Side-chain requirements of a minibinder for bacterial holo-[acyl-carrier-protein] synthase

A binder to this site on bacterial holo-[acyl-carrier-protein] synthase had to cover a sheet rich in valine and isoleucine while accommodating the polar and charged groups set among them. Burying nonpolar surface is generally favourable, but burying a polar group without a partner carries a cost. Everything concluded here about binding came from computed structures and outcomes, not from measurement.

The target sequence was: MIVGVGVDVVAIERIRTLYEKHGERLLKRIYTQIERDYCFGFSDPLPHLAARFAAKEAVYKALPGRGPIFWKEIEVQNDPSGRPHLHIFGETWKRAEQGGVQRSWISLAHDAGVAIAQVVLEGEPEYNKNEAHQHKEDRDAVYLDPGSQGS

The 66-residue starting binder was: MKLTKKQLKKIAELSADIFEQLLGSEIKEVSLEVVEGKQQNGKKGKQIKVTLKTEKATYIIYYDLD

The predicted pose of the binder on its target:
């Protein structure tokens, strides 16, 4: 089941401005060492930093409930093929787990001056507390966004 | 935030990538529409309505834009 979804679009220029103004001290507050090592392995790290920033914001939007964002508890790692994966830790993972999250999915891109991240949180909401809503309104469609149907 | 058509197309491609893996099925068609609706926080705002078609079913997903 889908517990939550998130998308975020970040201007690469915004990240460049932040880095030029604040230097590595700011990057160390937002990005993990693994993320910094990966991004700075490229000749231009800014699109990759922007993609990770977008990833953290997309996870925040996808999380059930409300709470502060802990930037470094949301980490993007790349496997040997270059595919990104999310690793979520600490209080952020506790919040996700309490909402029934078991797996996370991510896709990243950067193009035309922006970075884009899309996140899907998958899992099983607690049966005893949540009635499984029968999705009765459209016989040909499956609604995957648990909080956004209609106003 | 106003999204360009290029940005929307990229979001569609990313959705297809994720959902092919998650569903184990090929995505035959993706379409997007920016709509107004009730966001996950309960407030009204802009959303992206993503429609994904497989051979078996049509899937509809709403992403908050705020």
């Amino acid at each position: 089941m889908i517990v939550g979804v998130g998308v975020d679009v970040v201007a690469i220029e915004r990240i460049r401005t932040l880095y030029e103004k604040h230097g590595e001290r700011l990057l160390k507050r937002i990005y993990t060492q693994i993320e910094r090592d990966y991004c700075f392995g490229f000749s231009d790290p800014l699109p990759h930093l922007a993609a990770r920033f977008a990833a953290k914001e997309a996870v925040y939007k996808a999380l059930p409930g409300r709470g502060p964002i802990f930037w470094k508890e949301i980490e993007v790692q790349n496997d040997p093929s270059g595919r990104p994966h999310l690793h979520i830790f600490g209080e952020t993972w506790k919040r996700a787990e309490q909402g029934g999250v078991q797996r996370s999915w991510i896709s990243l891109a950067h193009d035309a001056g922006v970075a884009i991240a899309q996140v899907v949180l998958e899992g099983e909401p607690e049966y005893n507390k949540n009635e499984a809503h029968q999705h009765k309104e459209d016989r040909d469609a499956v609604y995957l966004d648990p909080g956004s149907q209609g106003s | 935030m106003k999204l360009t058509k290029k940005q929307l197309k990229k979001i569609a491609e990313l959705s297809a990538d994720i959902f092919e893996q998650l569903l184990g099925s090929e995505i035959k068609e993706v379409s997007l529409e920016v709509v107004e609706g009730k966001q996950q926080n309960g407030k009204k705002g802009k959303q992206i309505k993503v429609t994904l078609k497989t051979e078996k079913a049509t899937y509809i997903i709403y992403y908050d834009l705020d």

The binder's first helix lay across the target's sheet, and its third strand paired with a target loop around V142. Each mutant was made from and compared with the reference, the best design up to that point. Replacements always refer to the binder.

The effect of T58K was to raise predicted affinity. In the third strand, lysine kept threonine's backbone hydrogen bonding to target V142 and added a salt bridge to target D138, the likely source of the gain. This mutant became the reference.

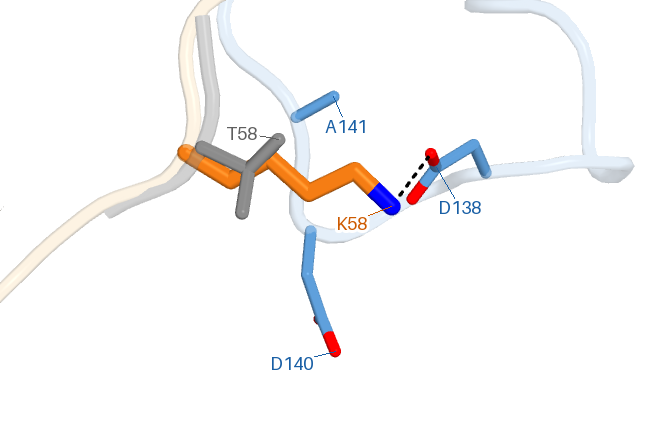
T58K beside target D138, D140 and A141, with the old side chain in gray, the new one in orange and target residues in blue. Dashes in these pictures mark polar contacts in a single prediction; the text goes by what most predictions agree on, which may be fewer bonds.

Carrying I61M, the binder was predicted to bind about as well as the reference. Methionine met the same target residues as isoleucine, V5 and L144, so one aliphatic chain apparently substituted for another in this strand. It was not retained.

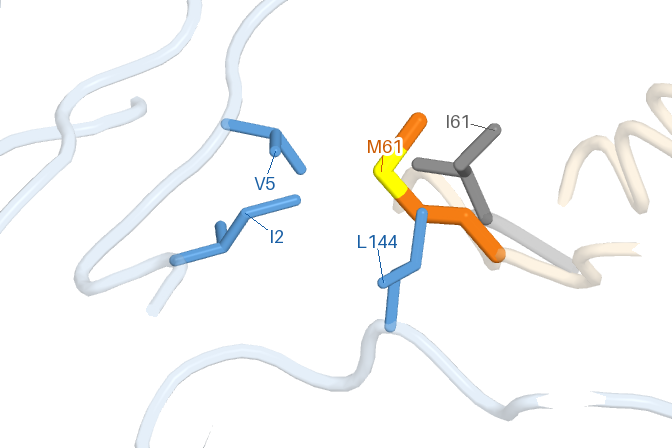
I61M with target I2, V5 and L144.

In silico, S15L lowered affinity sharply. The helical serine had donated or accepted a hydrogen bond at target Q118, whereas the mutant could not be placed reliably. Leucine lacks the hydroxyl and may also have crowded the helix against the sheet. Serine was kept.

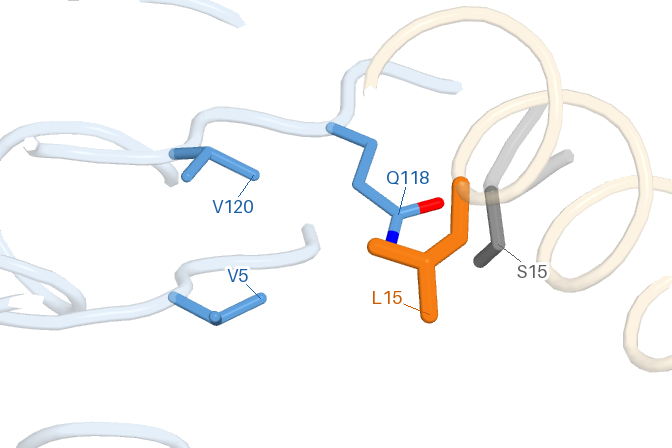
S15L with target V5, Q118 and V120.

I18T brought a large rise in predicted affinity. On the helix, isoleucine had rested against target I106, S107, Q118 and V120. Threonine gave up V120, reached W105 and hydrogen-bonded to Q118, while the binder shifted and its S15 lost the bond to that glutamine. A smaller side chain bearing a hydroxyl probably suited this partly polar patch. The mutant became the reference.

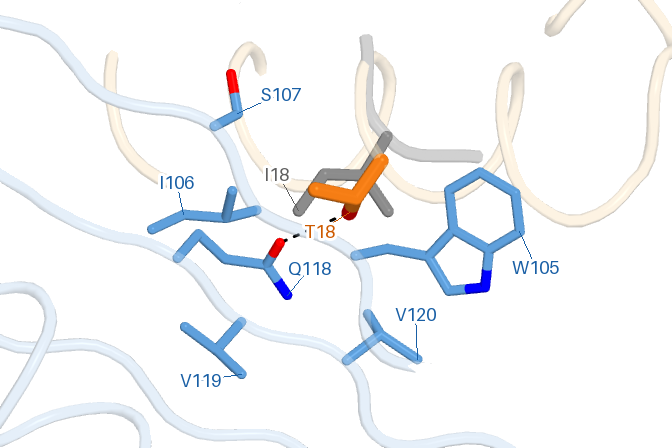
I18T with target W105, I106, S107, Q118 and V120.

With L3Y, the binder was expected to be far weaker than the reference. Leucine in the N-terminal loop had covered target V9, but tyrosine lay against target A11 and V114. The binder moved, and its D17 lost a salt bridge to target R83, suggesting that the ring was accommodated at the expense of the helix. Leucine stayed.

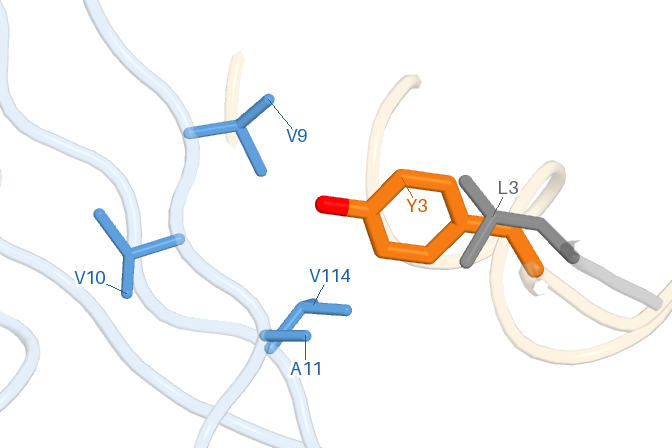
L3Y with target V9, A11 and V114, the old binder superimposed on the new pose.

Modelled affinity fell steeply with I11T, which was discarded. The helical isoleucine had contacted target V7, and the mutant had no dependable placement. The same exchange had helped at position 18, but here the hydroxyl presumably faced nonpolar surface with no bonding partner.

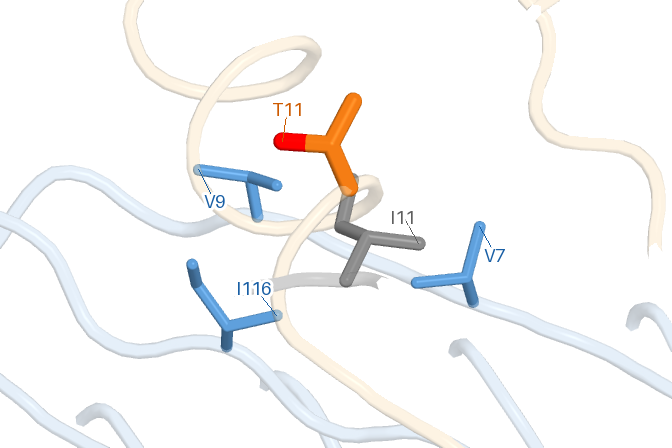
I11T, superimposed on the earlier pose, with target V7, V9 and I116.

L14V greatly reduced predicted affinity and was also dropped. From the middle of the helix, leucine had spanned target S107, L108, A109 and I116; with valine, no convincing complex emerged. Valine is shorter and less favourable in helices, and either property could have been responsible.

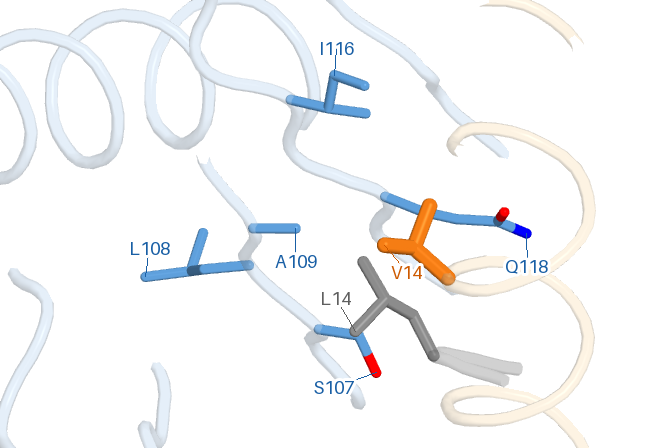
L14V with target S107, L108, A109, I116 and Q118.

Carrying I61Y, the binder was predicted to be weaker than the reference. Isoleucine, by then against target V142, gave way to a tyrosine touching target V5 and V7. Binder K58 and I60 lost backbone hydrogen bonds to target D145 and Y143, respectively. The hydroxyl may have been poorly suited to the valines, and the mutant was set aside.

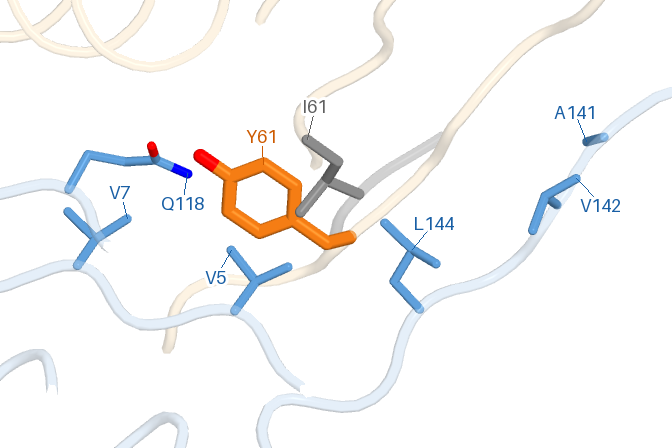
I61Y with target V5, V7, V142 and L144.

In silico, F19Y/Y63L lowered affinity. Helical F19 had touched target I2, V120 and V142, whereas tyrosine touched V120 and L144 in a shifted pose. In the strand, Y63 had contacted target V7 and D140 and hydrogen-bonded to Q118; leucine met only V5. Losing that bond was a plausible cost, but the replacements could not be separated, and neither was kept.

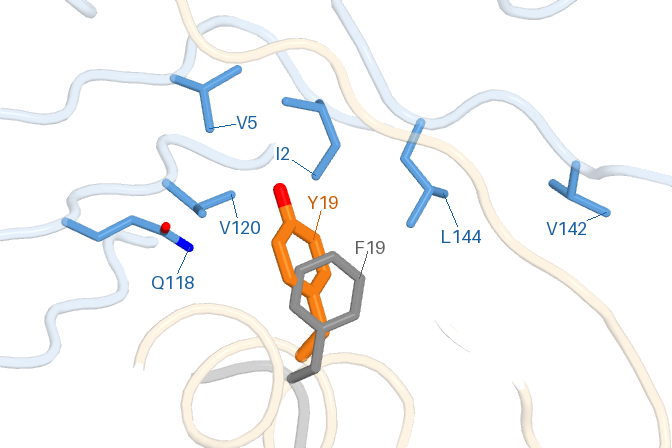
F19Y with target I2, V120, V142 and L144.

The computed effect of Q7E/S15M was a large loss of affinity. The original helical residues had lain against target V114 and Q118, respectively, and the mutant's position was uncertain. Bulk at position 15 would fit the S15L result, although a new charge beside valine could equally have contributed. The reference stood.

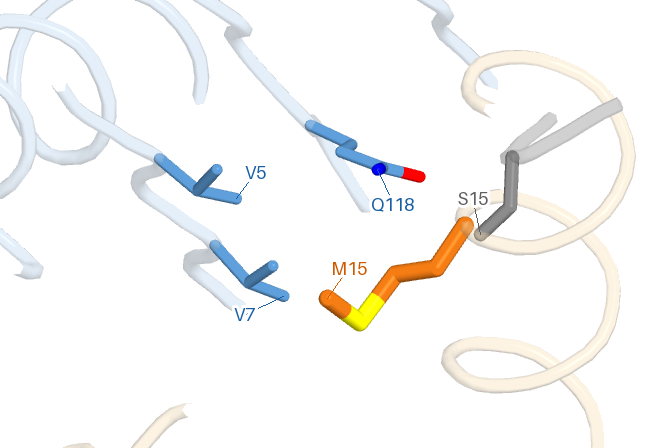
S15M with target V5, V7 and Q118.

With L22F/I60P, the binder was expected to be weaker than the reference. On the helix, phenylalanine added target I2 to leucine's contacts with W105, V120 and E122. Proline, which has no amide hydrogen, touched target E137 in place of isoleucine's backbone bonding to Y143. The binder shifted and lost its salt bridge to target R83. Either replacement might have caused the decline, and both were abandoned.

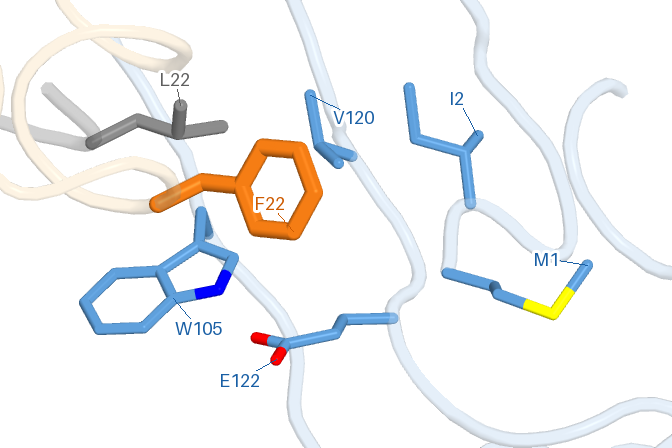
L22F with target I2, W105, V120 and E122.

Y59I lowered modelled affinity severely. This strand position exchanged contact with target L144 for V142, and the distant bridge between binder D17 and target R83 disappeared again. The local contacts did little to explain so large an effect. Tyrosine was retained.

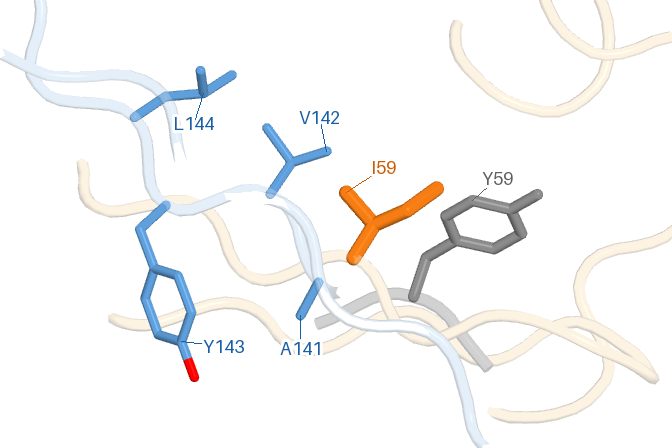
Y59I with target A141, V142, Y143 and L144.

L3I/T18S caused a steep drop in predicted affinity and gave no trustworthy pose. L3 had covered target V9, while T18 had bonded to target Q118 and touched W105, I106 and S107. Serine preserves the hydroxyl but lacks the methyl, and isoleucine branches earlier than leucine, so either could have spoiled the fit. Neither was adopted.

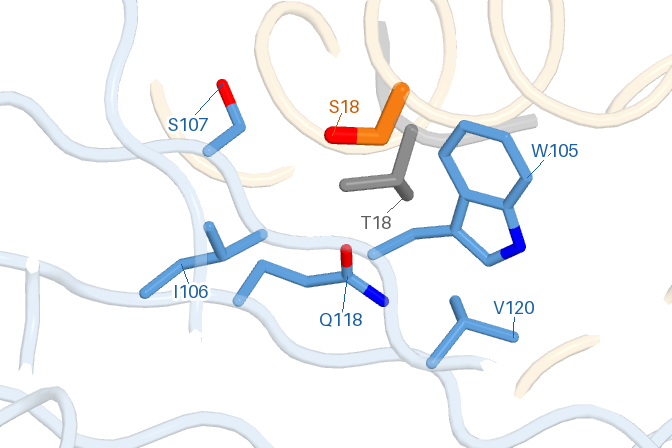
T18S, superimposed on the earlier pose, with target W105, S107 and Q118.

Carrying G24N, the binder was predicted to be much weaker than the reference. This loop glycine had no persistent target contact, so the interface did not explain why the mutant could not be placed. The turn after the helix may have needed glycine's backbone freedom, and glycine stayed.

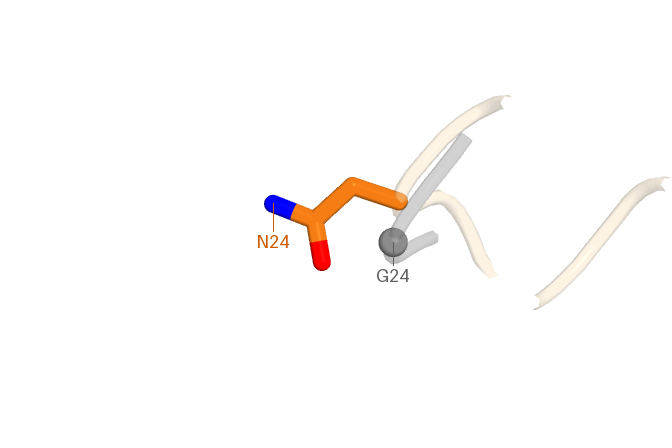
G24N, superimposed on the earlier pose, with no target residue near enough to draw.

In silico, L22E lowered affinity drastically and left the binding mode unresolved. Leucine had lain against target W105, V120 and E122, so a carboxylate would probably have been partly buried and near a like charge. The mutant was rejected.

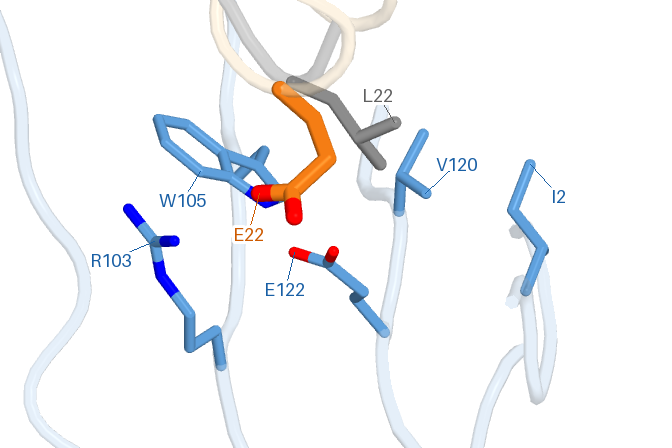
L22E, superimposed on the earlier pose, with target W105, V120 and E122.

F19I cut predicted affinity heavily and was not kept. The phenyl ring had bridged target I2, V120 and V142, and no reliable complex formed without it. Isoleucine is also nonpolar, which suggested that reach and shape mattered here as well as hydrophobicity.

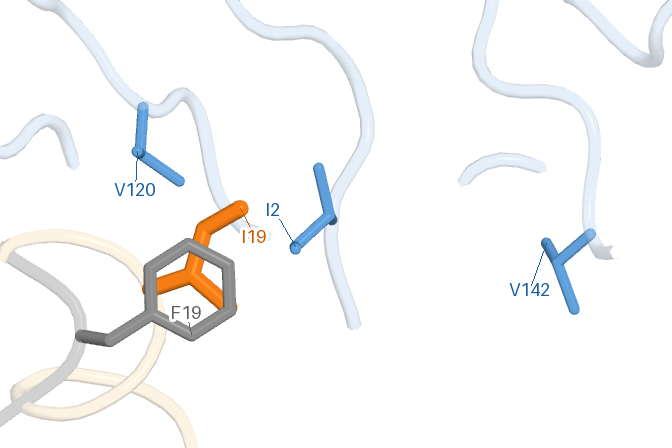
F19I with target I2, V120 and V142.

With L22A/Q40K, the binder was expected to be stronger than the reference. Alanine kept only target W105 among leucine's partners. In a binder loop, Q40 had touched target D138 and R139, whereas lysine merely grazed target K61 and the stretch from P146 to Q149. The binder shifted, losing strand backbone bonds but bringing its T18 onto target V120 and its F19 onto V5 and L144. A smaller residue 22 may have let the helix settle, though neither replacement was tested alone. Both entered the reference.

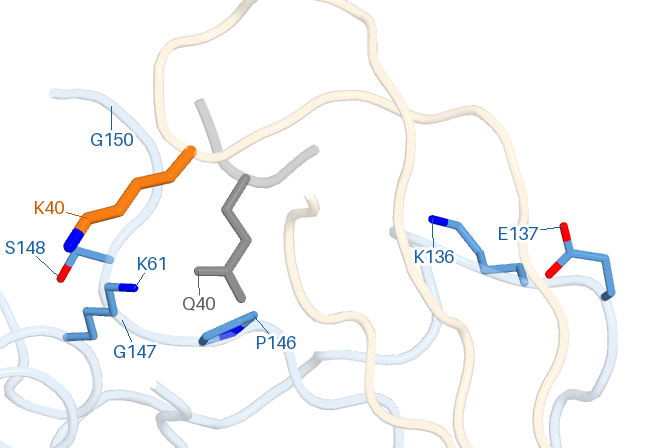
Q40K with target K61, P146, G147 and S148.

Modelled affinity rose with I61F, which was carried forward. Isoleucine had touched target L144; phenylalanine instead lay against target I2 and V5. With the accompanying shift, binder L14 and Y63 gained contact with target Q118, and binder D64 made a backbone hydrogen bond to target K61. A ring without a hydroxyl probably suited this nonpolar patch, although tyrosine had been tried in a different reference.

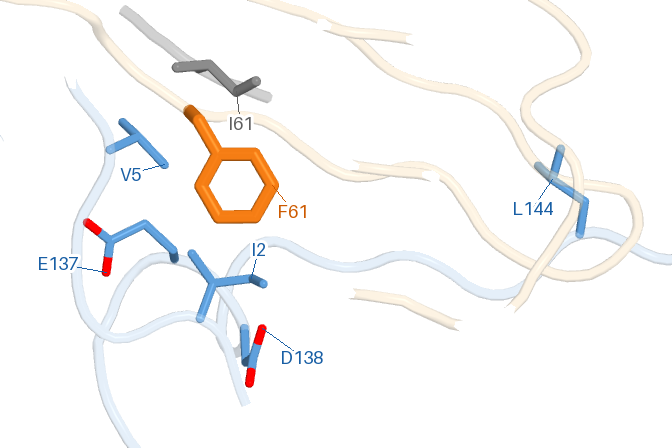
I61F with target I2, V5 and L144.

The best design thus carried I18T/L22A/Q40K/T58K/I61F. Its interface was confidently modelled, and its predicted affinity was far above that of the start.

Its sequence was: MKLTKKQLKKIAELSADTFEQALGSEIKEVSLEVVEGKQKNGKKGKQIKVTLKTEKAKYIFYYDLD

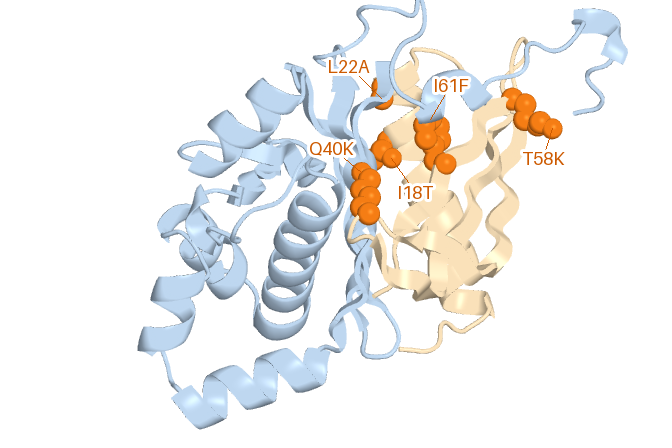
The final complex, with the target pale blue, the binder pale orange and the side chains that differ from the start as orange spheres.

Overall, the predictions favoured a helix matched to the sheet residue by residue, with a strand alongside. Nonpolar binder residues covered nonpolar target surface: L3 on V9, I11 on V7 and I116, L14 around A109, and the rings of F19 and F61 on I2 and V5. Target Q118 was served by the hydroxyls of binder T18 and Y63, and target R83 by the carboxylate of binder D17. The models also preferred serine at binder position 15, glycine at 24 and tyrosine at 59. Alanine at 22 was favoured in combination with K40, and K58 helped early, although its salt bridge was absent from the final interface. The predictions argued against bulk at 15, a hydroxyl at 11 or 61, an acid at 22, tyrosine at 3, and shorter, β-branched side chains at 14 and 19.